# Changing a nanobody against a cupin protein

The target is a Cupin 2 domain-containing protein from Alteromonadales, or possibly one domain of it: MKVNNLFNPLPTLGDDEHFQTLLKNENVHIERIVSLGHSTADGQWYDQVQDEWVVLLTGAATLAFAEGKTVDMKAGDHIHLPAGCKHKVASTTEKEHSVWLAVHFPPST

The starting binder is a nanobody: EVQLVESGGGLVQAGGSLRLSCVASGIDLMYYRLAWYRQPPGNERDWVATIYSGVIRYADSVKGRFTVSRDNAKNTLYLQMNSLEPEDTATYYCWDHWDEIWGQGTLVTVSS

Predicted complex (target, then binder):
């Protein structure tokens, strides 16, 4: 077993956010996402077939939803994004890395 | 289990177009973060584009010329390449970020 750290090392970021699979099995996919000023392009929306629970560990971000609502997130904030909930990352801060831990799992039926 | 098979590569003149296909098996494309990469002769693989859940991102070098799309019924990812330049010559690979699996690649050669 190896102990790893979500904050070290941080990736060198360019045009895109950095995504890293941390754990995957039949029921769950856990990833680290690192952003630095990145946002979802105009006219695009995430429309996921799985549920997502995501926590912002460092940094700051704003999420936007197709019905017009926005949500500001700071370090320590977490949110459940149900499957089919159209959302996007409206902004992430340019002042520091925004480190996210995202958990994807099947929706309940 | 998870397999990605690229096709559609070939020889094309500069300014021309090609459409590449990546047929996936063992996964549902709608769940997955998939990407196109390319490896020019004698060089490392370079990122081209990523698609996840209706969000598509492109490398600056291909933005406006390349378009990613998918056909969920056929479980197939496409790369439409327009206004091709000799610098686009490479083996093009489909990449599954979550399983960390590459396809075998399809060669694109752009003649001047």

The target's site spans strand residues including F19, T21, K24, H29, E31 and H104, and loops around D15–E17 and H38–V49. Numbering runs sequentially along each chain, without an antibody scheme. All structures and binding effects here are model predictions, and experiments might show something different.

## 1. S53L and R57E

In the binder's CDR2, S53 hydrogen-bonds to the backbone of target D47 and Q48, while R57 forms salt bridges with D16 and E17. What do S53L and R57E do together?

Predicted affinity decreases sharply, and no reliable bound pose emerges. Glutamate may be repelled by the acidic loop, although leucine could share the blame.

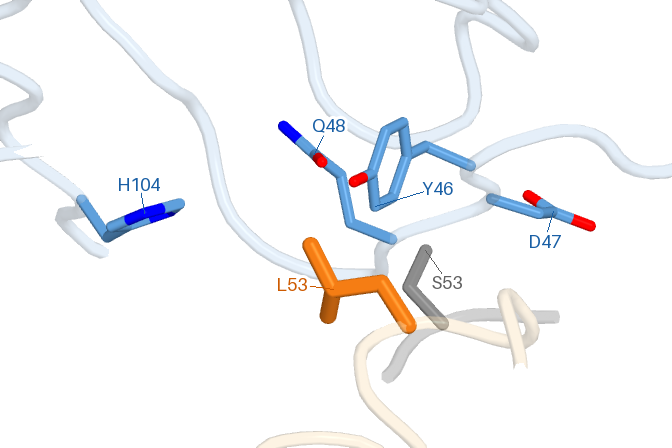
S53L near target Y46, D47 and Q48, with the old side chain gray, the new one orange and target residues blue. Each close-up shows one of several predicted models, with close polar atoms joined by dashes; some don't hold up in repeat predictions, and the text doesn't count them.

## 2. T50R

T50, in CDR2, only grazes target D16. How does arginine fare here?

T50R is predicted to strengthen binding and becomes the running best. Arginine forms salt bridges with target D16 and E17 and rests against F19, so its length and charge probably both suit this acidic patch.

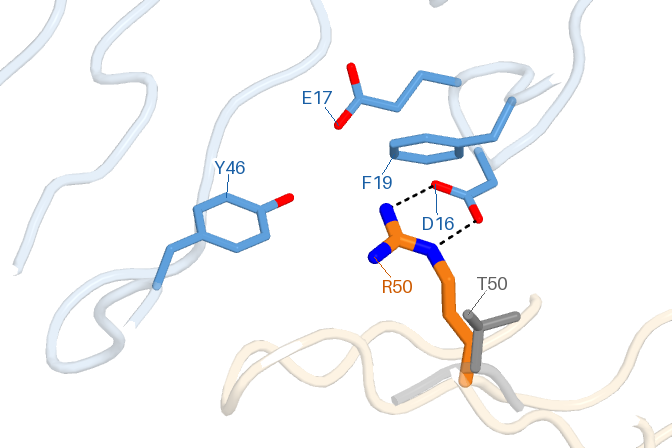
T50R beside target D16, E17 and F19.

## 3. Y52V

In the running best, CDR2's Y52 lies against target F19. What follows from Y52V?

The variant is a poorer predicted binder. Valine touches both F19 and Y46 of the target, so lost partners do not explain the result; it may fill the space less well than a ring.

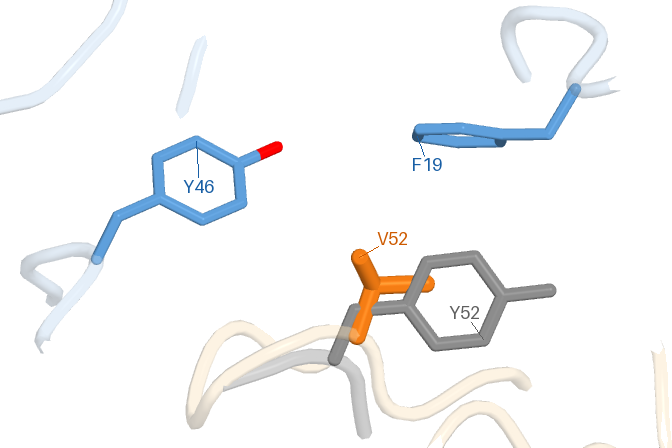
Y52V near target F19 and Y46.

## 4. R50T and W98F

Binder R50 pairs with target D16 and E17, while CDR3's W98 contacts K24, H29 and H104. What happens with R50T and W98F?

The pair is expected to hurt binding. Threonine gives up the salt bridges, and phenylalanine keeps target K24 and H29 but loses H104. Either change could contribute.

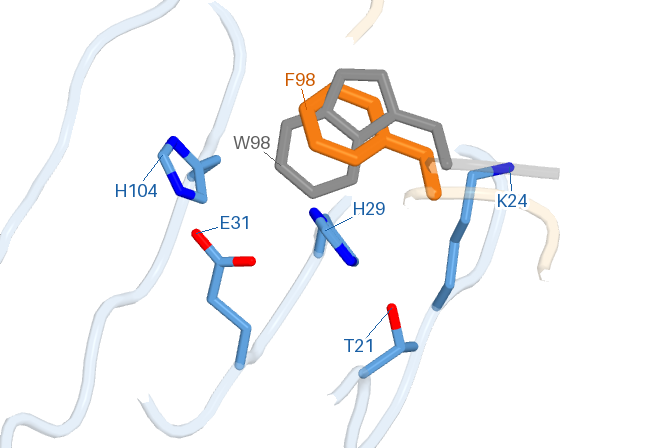
W98F among target K24, H29 and H104.

## 5. Y31L

CDR1's Y31 sits against target V49. Does Y31L make a difference?

Predicted affinity is about the same, so tyrosine stays. Leucine touches target V49 and Q50, suggesting that this contact needs no aromatic ring.

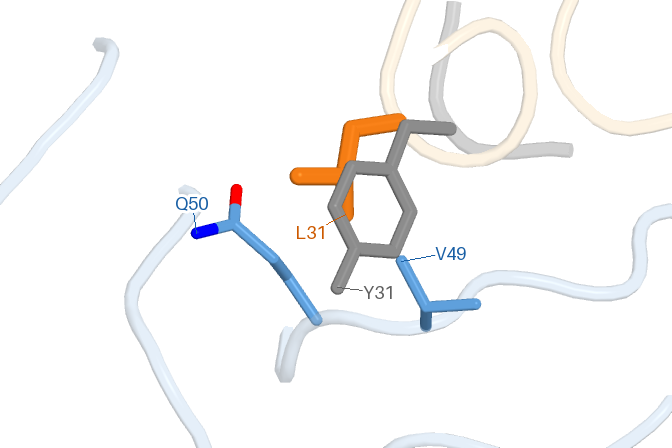
Y31L beside target V49 and Q50.

## 6. R50N

Binder R50 contacts target D16, E17 and F19. How does asparagine compare?

R50N is predicted to weaken binding greatly, leaving no dependable pose. A short, neutral amide cannot form salt bridges, though that does not explain why it fares so much worse than threonine.

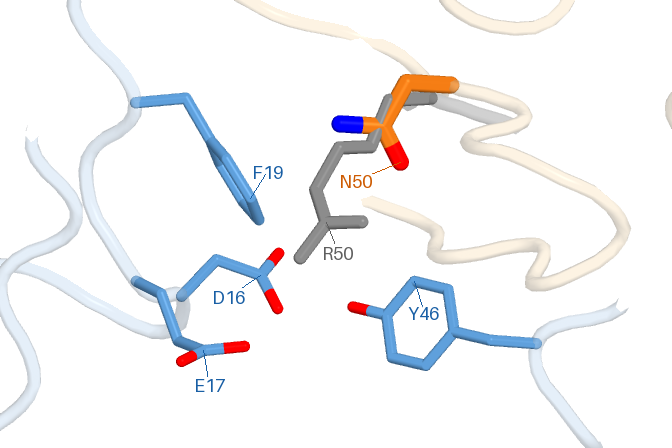
R50N near target D16, E17 and F19.

## 7. H97Q

CDR3's H97 rests on target F19. What is the effect of H97Q?

Predicted affinity increases, and the change is kept. Glutamine preserves the F19 contact and adds a hydrogen bond to target T21. A flexible amide may fit this strand better than a ring.

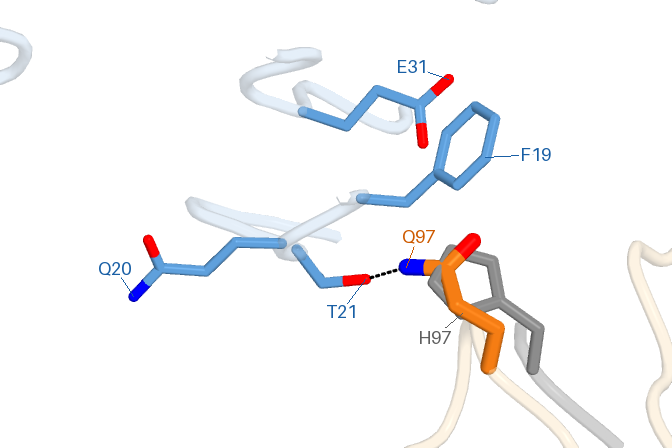
H97Q beside target F19 and T21.

## 8. R33K and Y52P

CDR1's R33 touches target F19 and forms a salt bridge with E31; binder Y52 now lies against Y46 and Q48. What comes of R33K with Y52P?

This is a much poorer predicted binder, with no trustworthy placement on the target. Lysine keeps the charge but lacks arginine's flat tip, and proline may distort CDR2. Their effects cannot be separated.

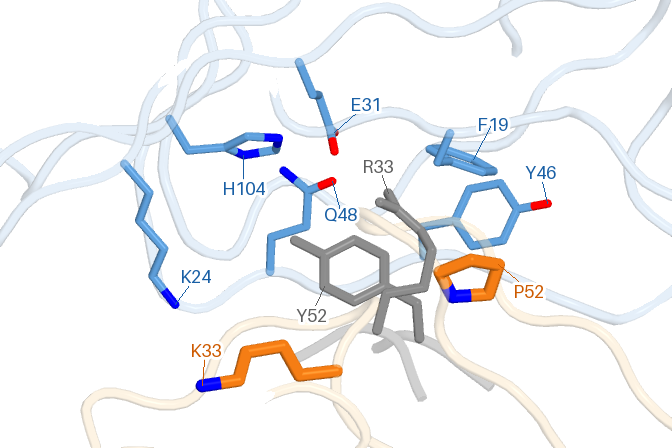
R33K and Y52P near target F19, E31, Y46 and Q48.

## 9. R33W and S53G

Binder R33 pairs with target E31, while binder S53 hydrogen-bonds to D47's backbone and touches Q48. How do R33W and S53G fare?

They are expected to hurt binding badly. Tryptophan still meets target F19 but loses the salt bridge, and glycine holds D47 through its backbone but loses Q48. The missing charge is a plausible cause, though a looser CDR2 could also matter.

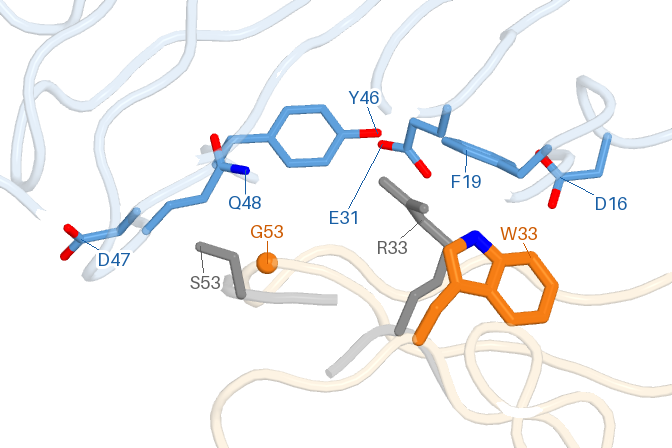
R33W and S53G near target F19, E31, D47 and Q48.

## 10. R50T and W98F with Q97

Binder R50 still pairs with target D16 and E17, and W98 touches H29 and H104. What do R50T and W98F do now that the binder carries Q97?

Predicted affinity decreases again. Phenylalanine contacts target K24 and H29 and gains a backbone hydrogen bond to T21, but the H104 contact and R50's salt bridges disappear. Those losses probably outweigh the gains.

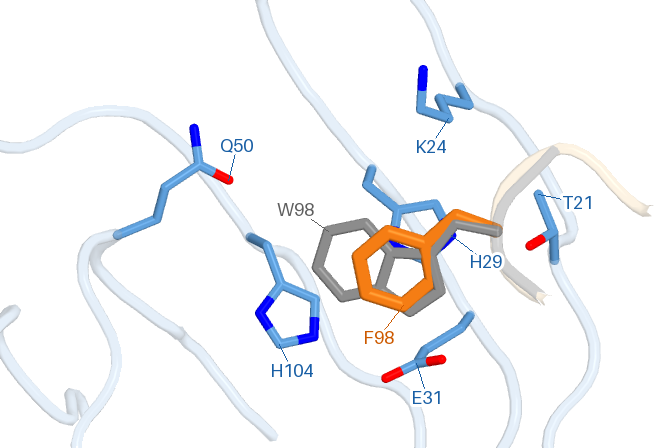
W98F near target T21, K24, H29 and H104.

## 11. V55I

CDR2's V55 nestles against target T40, W45 and Y46. What does the extra carbon of V55I do?

It is predicted to weaken binding severely. Isoleucine keeps these partners and adds target Q44, while binder Y52 shifts from Y46 and Q48 to F19. Crowding is possible, but the contacts do not account for so large a drop.

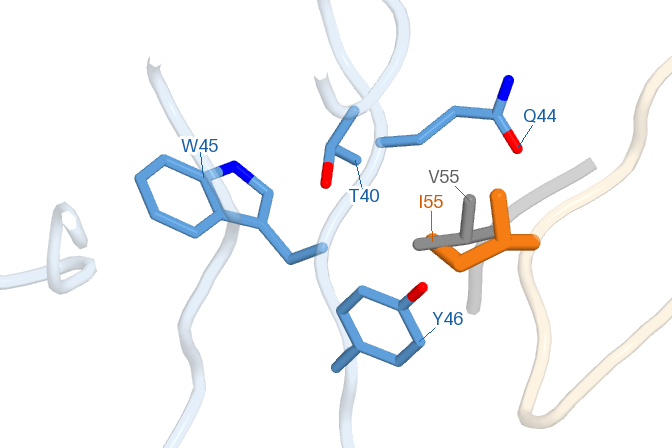
V55I against target T40, Q44, W45 and Y46.

## 12. M30I

CDR1's M30 just brushes target V49. Does M30I matter?

Predicted binding is essentially unchanged, and methionine remains. Isoleucine makes fuller contact with V49, apparently to little benefit.

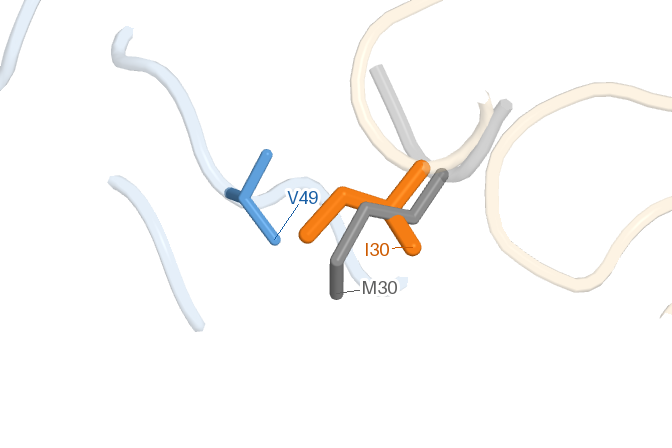
M30I beside target V49.

## 13. Y31W and Y52H

Binder Y31 touches target V49, and binder Y52 touches Y46 and Q48. What results from Y31W with Y52H?

Predicted affinity holds about level, so neither is kept. Tryptophan spreads across target N27, H29, Q50 and H104–P106, while histidine turns to F19. Gains and losses may cancel, or the broader contact may add little.

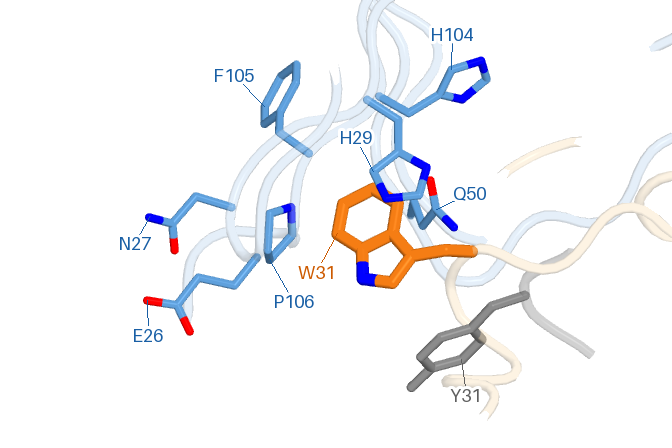
Y31W among target N27, H29, Q50, H104, F105 and P106.

## 14. G54F and I56T

In CDR2, G54 hardly reaches target Q44 and W45, while I56 hydrogen-bonds to Q44 through its backbone. How do G54F and I56T perform?

Together they give a better predicted binder, which becomes the running best. Phenylalanine lies against target D47, and threonine keeps the backbone bond to Q44 while adding one from its hydroxyl. Either the added surface or the polar contact could be responsible.

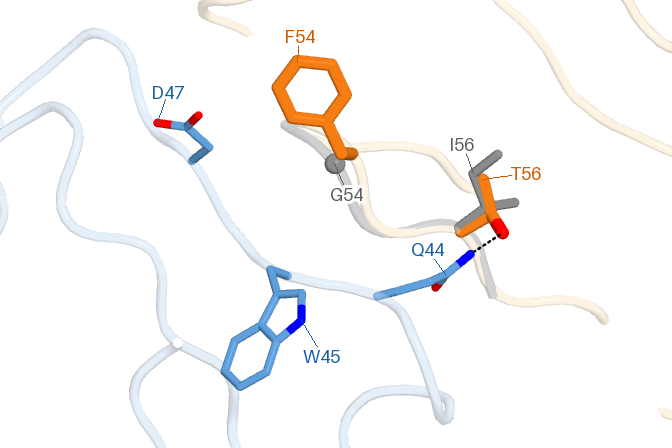
G54F and I56T near target Q44, W45 and D47.

## 15. L29V and Y31T

CDR1's L29 has no lasting target contact, while binder Y31 now touches target V49 and Q50. What do L29V and Y31T bring?

The pair is expected to help binding and is carried forward. Valine stays clear of the target, and threonine keeps only V49. Binder Y32 and W98 gain contacts with target K24, although Q97's bond to T21 and W98's contact with H104 go. The smaller side chains may let the loops settle differently.

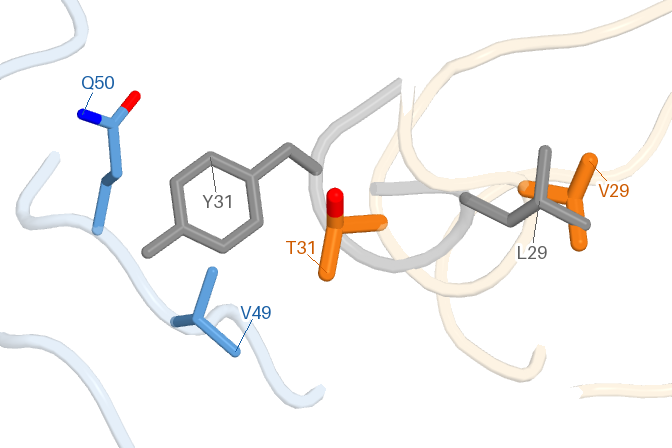
L29V and Y31T, with target V49 and Q50.

## 16. Q97N

Binder Q97 rests on target F19. What happens when Q97N shortens it?

Predicted affinity scarcely moves, so glutamine stays. Asparagine hydrogen-bonds to F19's backbone, while binder E100 loses its bond to the backbone of target T21. Either amide seems to fit.

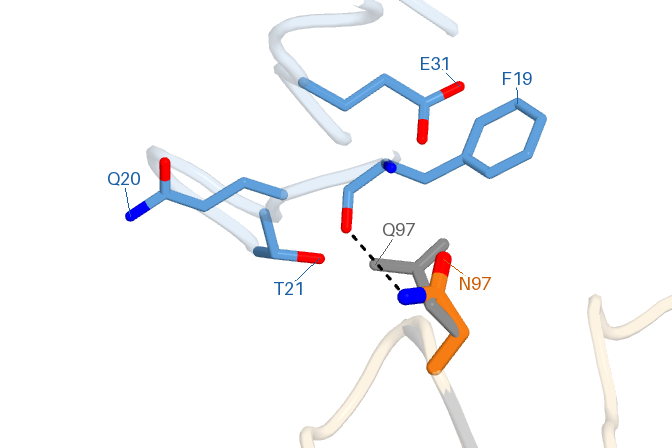
Q97N near target F19 and T21.

## 17. R50T

Binder R50 pairs with target D16 and E17 and touches F19. What does R50T do by itself?

It is predicted to weaken binding, so arginine stays. Threonine manages a hydrogen bond to D16 but loses the salt bridges and F19, supporting the inference that reach and positive charge matter here.

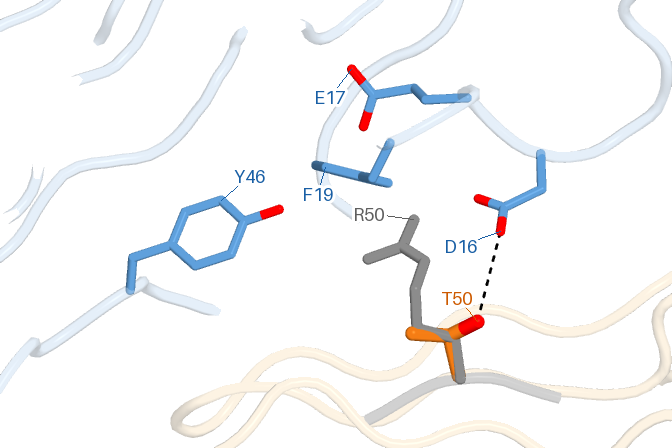
R50T beside target D16, E17 and F19.

## What this target wants

The best design overall comes from variant 15. It carries L29V, Y31T, T50R, G54F, I56T and H97Q, and is a far better predicted binder than the start.

Its sequence is: EVQLVESGGGLVQAGGSLRLSCVASGIDVMTYRLAWYRQPPGNERDWVARIYSFVTRYADSVKGRFTVSRDNAKNTLYLQMNSLEPEDTATYYCWDQWDEIWGQGTLVTVSS

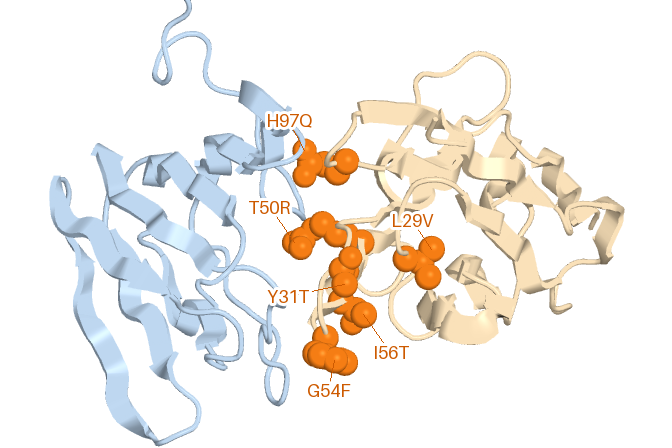
The final complex, with the target pale blue, the binder pale orange and side chains that differ from the start as orange spheres.

The predictions most clearly favor arginine at binder position 50, facing target D16 and E17. They also support keeping binder R57 beside that acidic loop and R33 against target E31 and F19, though these are only changed in pairs.

Along the target's Q44–Q48 loop, the favored CDR2 combines a ring at 52, hydrogen-bonding S53, compact V55, and F54 together with T56. Near target F19, an amide suits binder position 97. Binder Y32, W98 and D99 engage target K24, though their separate worth is untested. Binder position 31 accepts varied side chains, with T31 favored alongside V29.

The predictions argue against short neutral residues at binder position 50, valine at 52, isoleucine at 55, and the tested pairs that replace R33 or R57. Touching more of the target does not by itself raise predicted affinity.